# Side-chain replacements in a nanobody against a Serratia DUF7480 protein

The starting design is a 117-residue nanobody (VHH) modelled against the strands and adjoining loops of a DUF7480 domain-containing protein from Serratia.

Target: MKKILLLFIPLFISGCPMGDKVNLRPAKATVAGSKICIFVDRNDMEREESLLKVAIWQYGNDNYDYEKSYVNTPVALEPGKCVPGVDEYDFIPGEGYSIIVSTPLHPYEAGFIVWKRGEEVVLESN

Starting design: QVQLAESGGGLVQPGGSLRLSCSASGGLGGALYVGWYRQAPGKQRELVASIWNVVDDYTNYADSVKGRFTISRDNVEKRVYLEMNNLKPEDTAVYYCNAYIGRRNYWGQGTQVTVSS

The two are predicted to dock like this:
Amino acid sequence: MKKILLLFIPLFISGCPMGDKVNLRPAKATVAGSKICIFVDRNDMEREESLLKVAIWQYGNDNYDYEKSYVNTPVALEPGKCVPGVDEYDFIPGEGYSIIVSTPLHPYEAGFIVWKRGEEVVLESN
Amino acid sequence: QVQLAESGGGLVQPGGSLRLSCSASGGLGGALYVGWYRQAPGKQRELVASIWNVVDDYTNYADSVKGRFTISRDNVEKRVYLEMNNLKPEDTAVYYCNAYIGRRNYWGQGTQVTVSS
């Protein structure tokens, strides 16, 4: 029996030596024009990829709060560019979120807590 | 705080079947990953089957269980199942559910599966 230790620790793995395991990569969050922008850094995405799905989960909820599929609607995801569709979601100050951005090559995950300071949206890494 | 619970273990004869169930206090709908692991006495914990919540559910199986075990997700009941068929004595172990939710891993307490000759 093969020992596939990397499957036991799917956390934050930059790559699996065993091949076809899901290769989860990081995504990042920033604030642009008072809106939250999710993007994949150029170091984590070598080239433009097809965007397949965006999912948003508010910590503590039973299900994903938002899911949008692009499988039938061709949309490009460029390194460093904001993932489309996230600006449709109303983030609640004080809550934490996990955002999954899926392409044919990788799922990308960002996590953060949303705060407000007056009118300014502020993100706390988690 | 997410808490996982396994059920469905027990004693079965070789060739028999069992279905394990995993649930979470906040539901498994937010899980990016759910995996079933097992640990026999004196052995290391090993992956048995896993399911990833990407565009389509992506499943993996240990070679020793391929064709006999099936992992599945039920979003209505908010559970993940491991259907185990044609059980063999070497499948005897404590089976654990593992879920990756909100950038954290959670483990259940385990459920005993015993396949007696």
């Amino acid at each position: 029996m093969k020992k596939i230790l990397l499957l036991f620790i799917p956390l934050f793995i930059s790559g699996c030596p065993m091949g076809d395991k899901v290769n989860l990569r990081p995504a990042k969050a920033t604030v642009a024009g008072s809106k939250i922008c999710i993007f994949v850094d150029r170091n984590d995405m070598e080239r433009e990829e097809s965007l397949l799905k965006v999912a948003i989960w508010q910590y503590g909820n039973d299900n994903y709060d938002y899911e949008k599929s692009y499988v039938n609607t061709p949309v490009a995801l460029e390194p460093g560019k904001c993932v489309p569709g996230v600006d449709e979601y109303d983030f609640i100050p004080g809550e934490g979120y996990s955002i999954i951005v899926s392409t044919p090559l990788h799922p990308y995950e960002a996590g953060f807590i949303v705060w407000k300071r007056g009118e300014e949206v502020v993100l706390e890494s988690n | 705080q997410v808490q996982l619970a396994e059920s469905g273990g027990g004693l079965v004869q070789p060739g028999g079947s069992l279905r394990l169930s995993c649930s979470a206090s906040g539901g498994l709908g937010g899980a990016l990953y759910v995996g079933w692991y097992r640990q026999a006495p004196g052995k290391q914990r090993e992956l048995v089957a896993s399911i990833w919540n990407v565009v389509d559910d992506y499943t993996n199986y240990a070679d020793s269980v391929k064709g006999r075990f099936t992992i599945s997700r039920d979003n209505v009941e908010k559970r993940v199942y491991l259907e185990m068929n044609n059980l063999k004595p070497e499948d005897t172990a404590v089976y654990y559910c593992n879920a990756y939710i909100g950038r954290r891993n959670y483990w259940g307490q385990g459920t005993q599966v015993t396949v007696s000759s």

Numbering is sequential along each chain, with no antibody scheme. In CDR1, G29 forms a backbone hydrogen bond with target D62, and L32 rests on target L24 and I100. In CDR2, W52 and Y58 meet target V22, V54 meets target P107, and V55 meets target L52. CDR3 places Y100 against target L24 and E109, I101 against target W57, and R103 along target E109.

All structures and changes in binding described here are computed predictions, and none has been measured. Each mutant is compared with the parent sequence, the best design at that point.

## G29S

Serine replaces binder G29, whose backbone bonds to that of target D62. The mutant ranks worse and cannot be placed reliably on the target. The loop may need a backbone conformation that glycine adopts most easily.

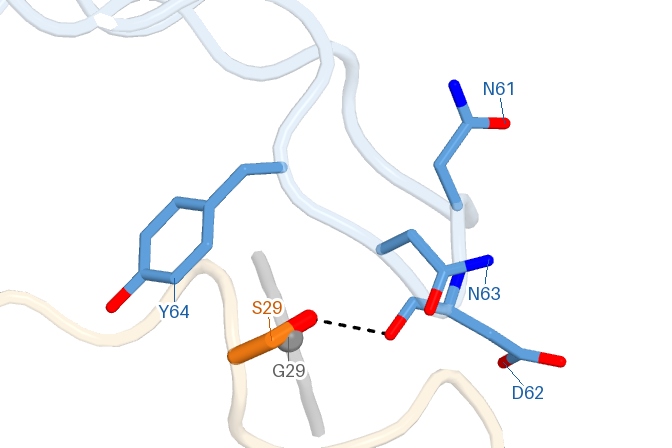
G29S beside target N61, D62, N63 and Y64, with the old side chain gray, the new one orange and target residues blue. Here and below, any dashes link polar atoms that lie close in one sampled model; the description keeps to bonds found in a majority of the models.

## L32K and Y100N

Binder L32 and Y100 both touch target L24, and also reach target I100 and E109, respectively. The calculation strongly disfavors the pair of replacements, and no dependable pose emerges. Putting a charge and a short amide against a largely nonpolar patch is a plausible cause.

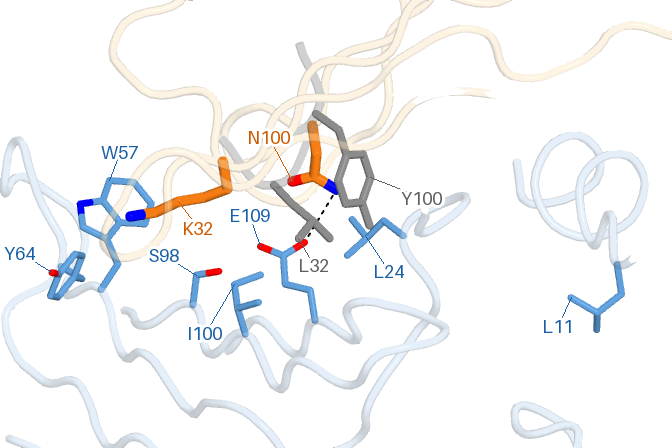
L32K and Y100N near target L24, I100 and E109.

## G102F

Binder G102, which only grazes target W57 and Y59, becomes phenylalanine. This mutant underperforms in silico. Its placement is uncertain, but the ring may crowd the site or distort CDR3 despite the aromatic neighbors.

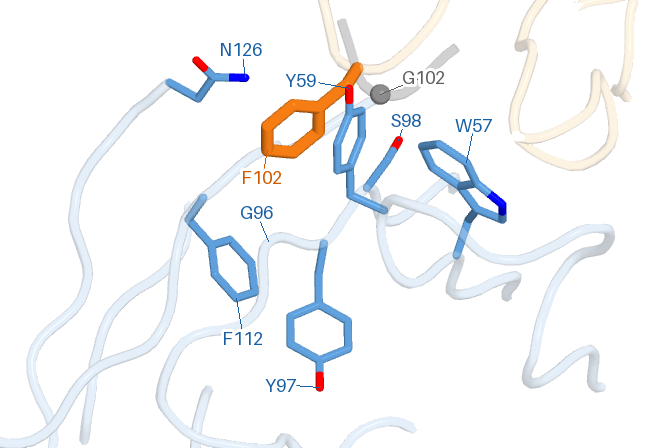
G102F near target W57, Y59 and F112.

## W52D, V54Y and Y100F

In the parent sequence, W52 touches target V22, V54 touches target P107, and Y100 hydrogen-bonds to target E109. The mutant ranks far worse, with no reliable pose. Trading an indole for a carboxylate, enlarging a valine and removing a hydroxyl could each contribute.

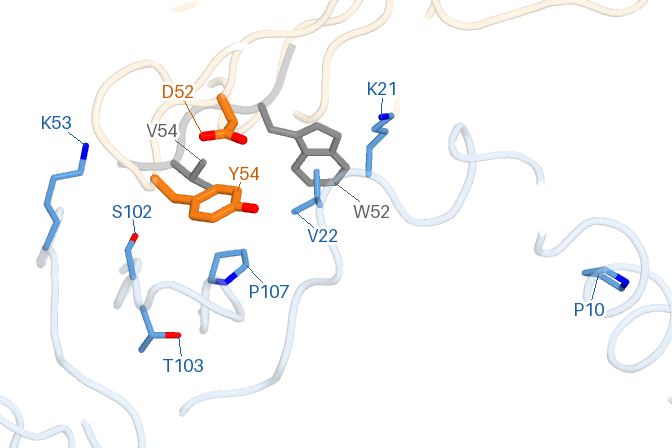
W52D and V54Y near target K21, V22 and P107.

## G29Y, W52N and V54D

These replacements alter the binder residues that meet target D62, V22 and P107, respectively. They underperform by a wide margin in silico. The complex is unresolved, though a bulky residue in CDR1 and polar groups at nonpolar contacts are both likely liabilities.

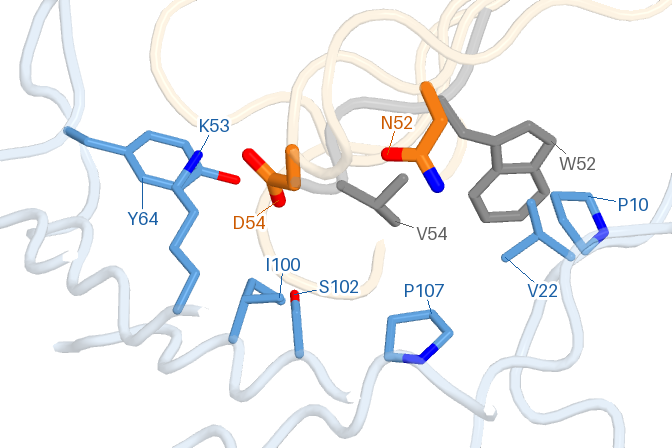
W52N and V54D, overlaid on the parent pose, near target V22 and P107.

## G26Y, N53Q and I101L

Binder G26 brushes target N61 and D62, binder N53 brushes target K53 and Y64, and binder I101 lies against target W57. The combination is heavily disfavored by the calculation. No trustworthy pose results, and the old contacts do not explain so large a loss.

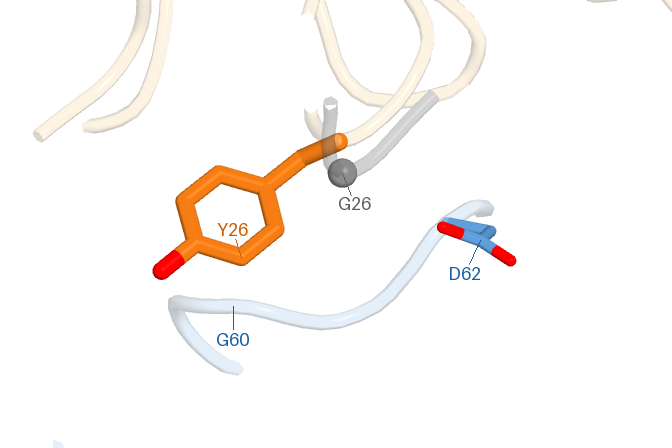
G26Y beside target G60 and D62.

## G29T, G30R and G102S

Three binder glycines gain side chains. G29 bonds to target D62, G30 lightly touches target W57, D62 and Y64, and G102 skims target W57 and Y59. The mutant ranks far worse and has no settled placement. Reduced backbone freedom in CDR1 and CDR3 may be responsible.

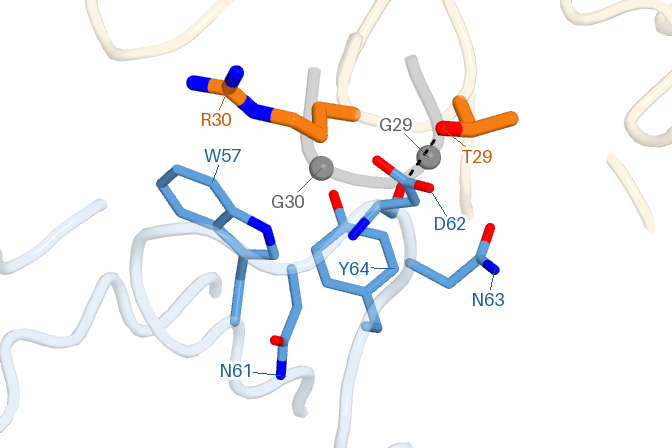
G29T and G30R near target W57, D62 and Y64.

## Y100F

This replacement removes only the hydroxyl of binder Y100, which contacts target L24 and hydrogen-bonds to target E109. The mutant underperforms severely in silico and loses a reliable pose. Because the ring remains, the bond to the glutamate is probably an anchor. Its loss could also account for the earlier results with Y100 replaced.

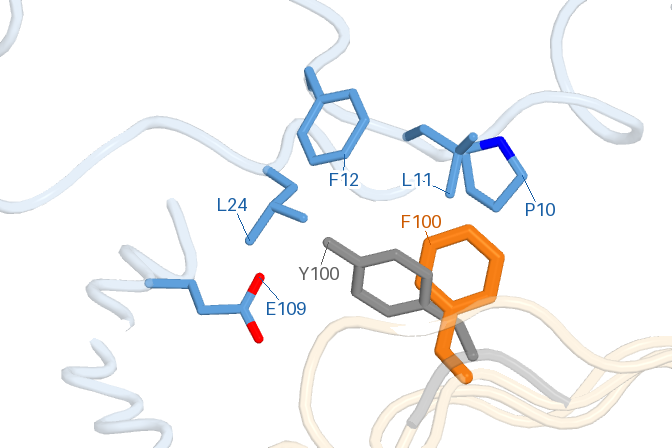
Y100F, overlaid on the parent pose, near target L24 and E109.

## G102N

Asparagine replaces binder G102 at the edge of target W57 and Y59. The calculation strongly disfavors it, leaving the pose uncertain. Since both aromatic and polar replacements lose ground, the position seems to need the small size or flexibility of glycine.

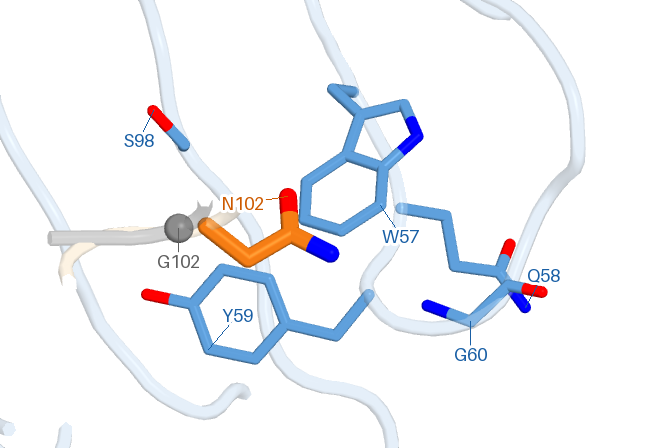
G102N, overlaid on the parent pose, near target W57 and Y59.

## R103G

Binder R103, which lies along target E109, loses its side chain. The mutant ranks far worse and cannot be positioned with confidence. Lost contact surface, lost charge or a looser CDR3 could each be the reason.

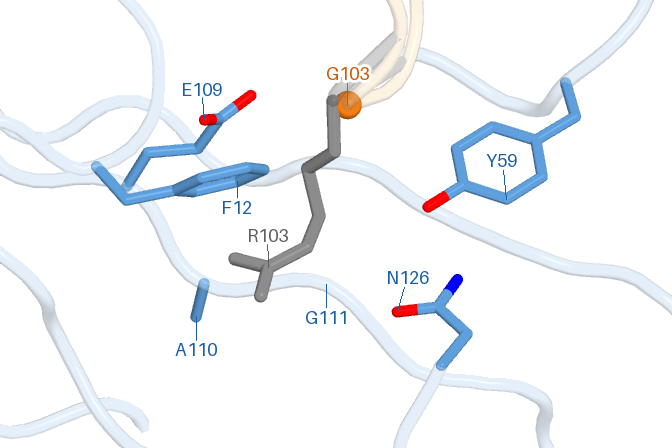
R103G, overlaid on the parent pose, near target E109, A110 and G111.

## W52Y

Tyrosine replaces binder W52, which rests on target V22. The calculation disfavors the change. Y52 keeps that contact, but the pose shifts: binder Y33 gains target M18 while binder V54 leaves target P107. The exchange appears to be a poor one in this setting.

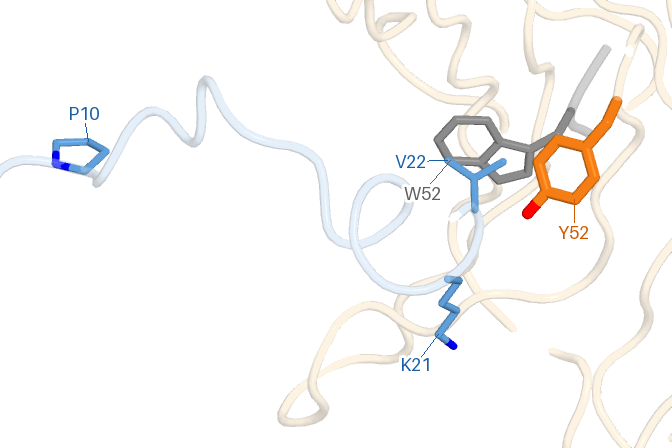
W52Y beside target K21 and V22.

## G29T

Binder G29, the backbone partner of target D62, becomes threonine with no other change. The mutant underperforms in silico and lacks a dependable pose. The result matches G29S and suggests that even small side chains disturb this part of the loop.

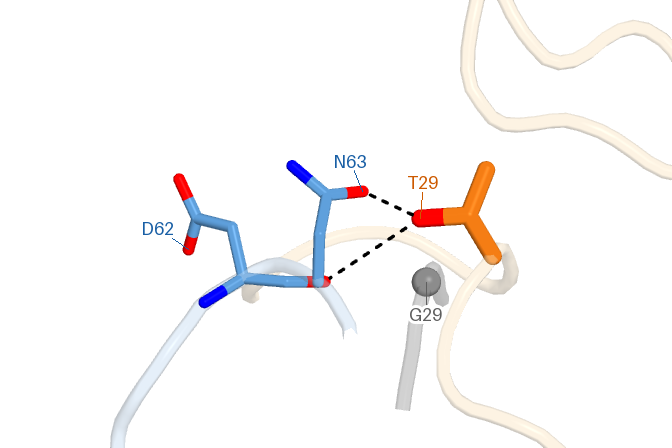
G29T beside target D62 and N63.

## Y58K

Lysine replaces binder Y58, which leans on target V22. The mutant ranks better and becomes the parent sequence.

K58 itself makes no persistent target contact. Instead the pose shifts, so that binder Y33 hydrogen-bonds to target D20 and touches target K21, while binder W52 reaches target P107. The benefit is probably indirect, with removal of the ring letting the nanobody settle differently.

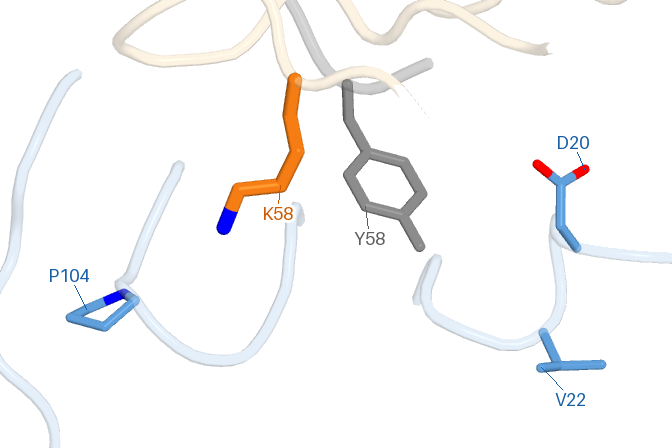
Y58K near target D20, V22 and P104.

## G30F

On the Y58K parent, phenylalanine replaces G30, which has only glancing contact with target W57, D62 and Y64. The mutant is disfavored by the calculation. F30 lies against target W57, N63 and Y64, and binder R103 gains a hydrogen bond to the backbone of target G111. However, binder G29 loses its bond to target D62, and the added surface apparently does not repay the disturbance to CDR1.

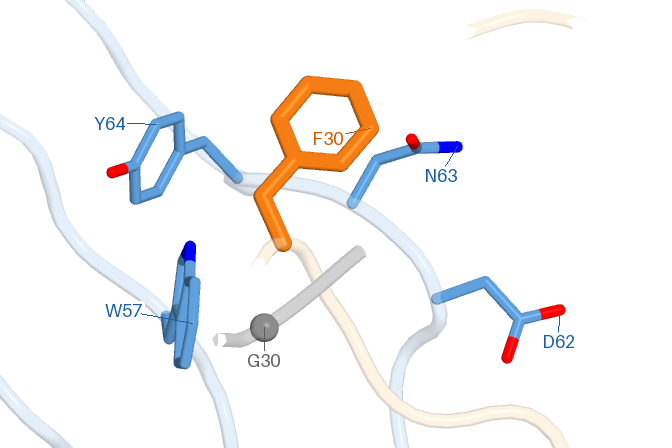
G30F among target W57, D62, N63 and Y64.

## L32V, N53L and R103F

In the parent sequence, L32 touches target L24 and I100, N53 touches target Y64, and R103 touches target E109 and G111. The mutant outperforms it in silico, and all three replacements are carried forward.

V32 retains target I100, L53 has no stable contact, and F103 spans target E109, A110 and G111. Target Y64 gains hydrogen bonds to the backbones of binder G30 and A31 and a contact with binder V54, while binder V55 leaves target L52. The closer fit around Y64 may explain the gain, though no single replacement can be credited. A positive charge at binder position 103 is evidently dispensable here.

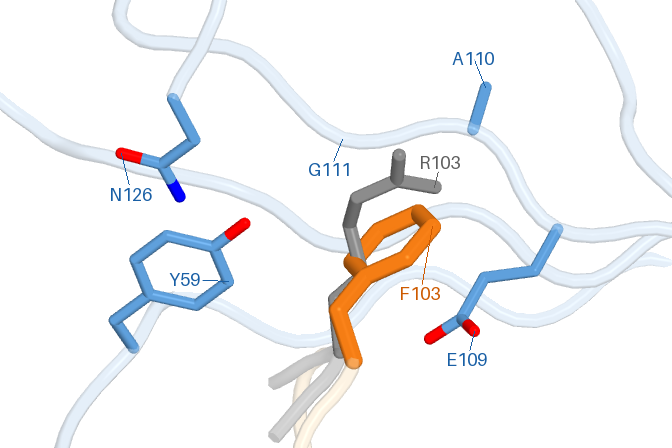
R103F beside target E109, A110 and G111.

## G30F and V32L

Binder G30 now bonds through its backbone to target Y64, and V32, which returns to leucine, touches target I100. The pair ranks worse. F30 keeps the bond and adds contacts with target W57 and D62 through Y64, and L32 still meets target I100. Yet binder A31 and V54 lose target Y64, and binder W52 loses target D20. As before, a ring at position 30 seems to gain contacts at its neighbors' expense, although V32L may contribute.

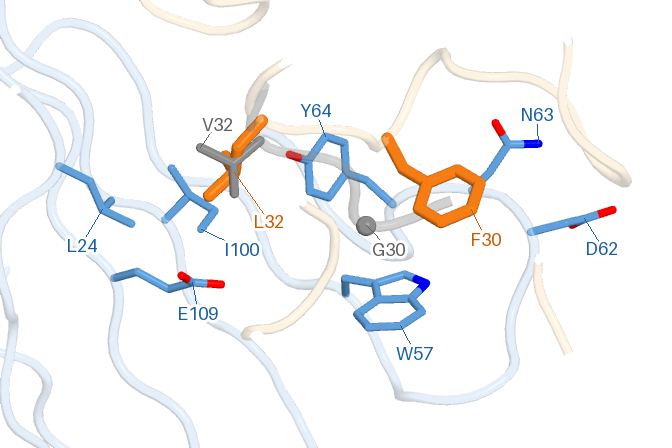
G30F and V32L near target W57, Y64 and I100.

## G29S and A31R

Binder G29 and A31 make backbone hydrogen bonds to target D62 and Y64, respectively. The calculation strongly disfavors this mutant, and its placement is unclear. G29S was unfavorable alone in the starting design, and a long arginine may strain the same loop further.

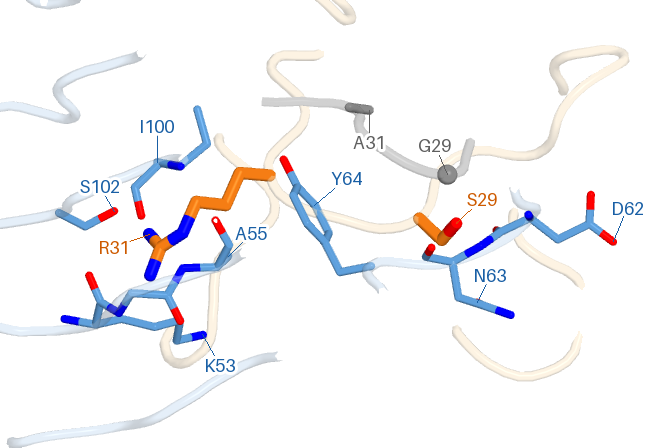
G29S and A31R, overlaid on the parent pose, near target K53, D62 and Y64.

## W52L and I101A

Both replacements reduce side-chain size. In the parent sequence, W52 contacts target D20, K21, L24 and P107, and I101 contacts target W57. The mutant is favored by the calculation, and both changes are kept.

L52 sits against target V22 and P107, and A101 still reaches target W57. The pose shifts, adding backbone hydrogen bonds from binder G27 to target D62 and from binder G29 to target N61. Binder Y33 trades target D20 and K21 for M18, and binder S50 loses its bond to target D20. Smaller side chains may let CDR1 seat more closely, but their separate effects are unknown.

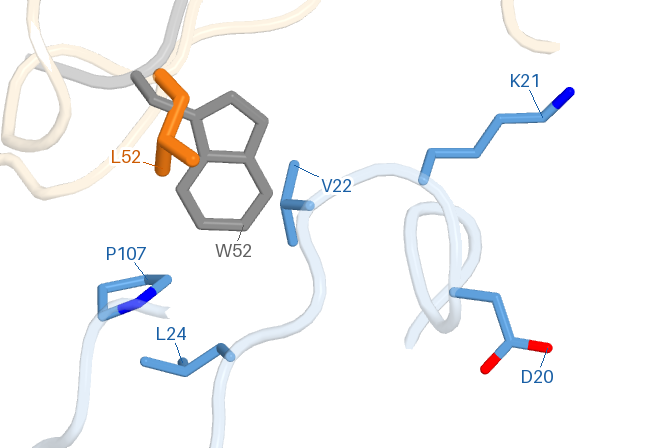
W52L near target D20, K21, V22, L24 and P107.

## The final design and the target's preferences

The best design carries L32V, W52L, N53L, Y58K, I101A and R103F. It ranks far better than the starting design, and its interface is predicted with confidence.

Final design: QVQLAESGGGLVQPGGSLRLSCSASGGLGGAVYVGWYRQAPGKQRELVASILLVVDDKTNYADSVKGRFTISRDNVEKRVYLEMNNLKPEDTAVYYCNAYAGFRNYWGQGTQVTVSS

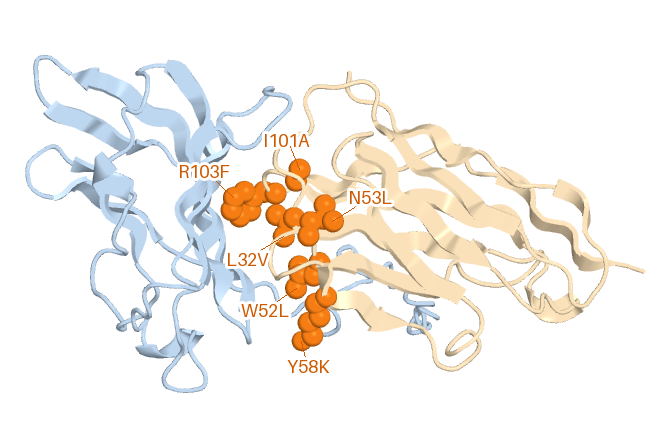
The final complex, with the target pale blue, the binder pale orange and side chains that differ from the start as orange spheres.

The predictions favor a compact, glycine-rich CDR1 whose backbone, at positions 27 and 29 to 31, hydrogen-bonds to the target loop from N61 to Y64. In CDR3 they favor tyrosine at 100, with its hydroxyl available to target E109, glycine at 102, and a large side chain such as phenylalanine at 103 along target E109 to G111.

Modest nonpolar side chains suit the other main contacts, although the replacements among them were favored only in combination: binder V32 on target I100, L52 on target V22 and P107, V54 and V55 around target P107, and A101 on target W57. Lysine is preferred to tyrosine at binder position 58. Binder Y33 and framework Y37, L47 and W107 cover the region around target M18, and framework K78 bonds to target D62 and N63, but these positions were not varied.

The calculation argues against removing the binder's Y100 hydroxyl, adding side chains at G29, G30 or G102, and cutting position 103 back to glycine. Combinations with charged or amide residues at binder positions 32, 52 or 54 also fare poorly. Extra contact from a larger side chain does not improve predicted binding here when it costs CDR1 a backbone hydrogen bond.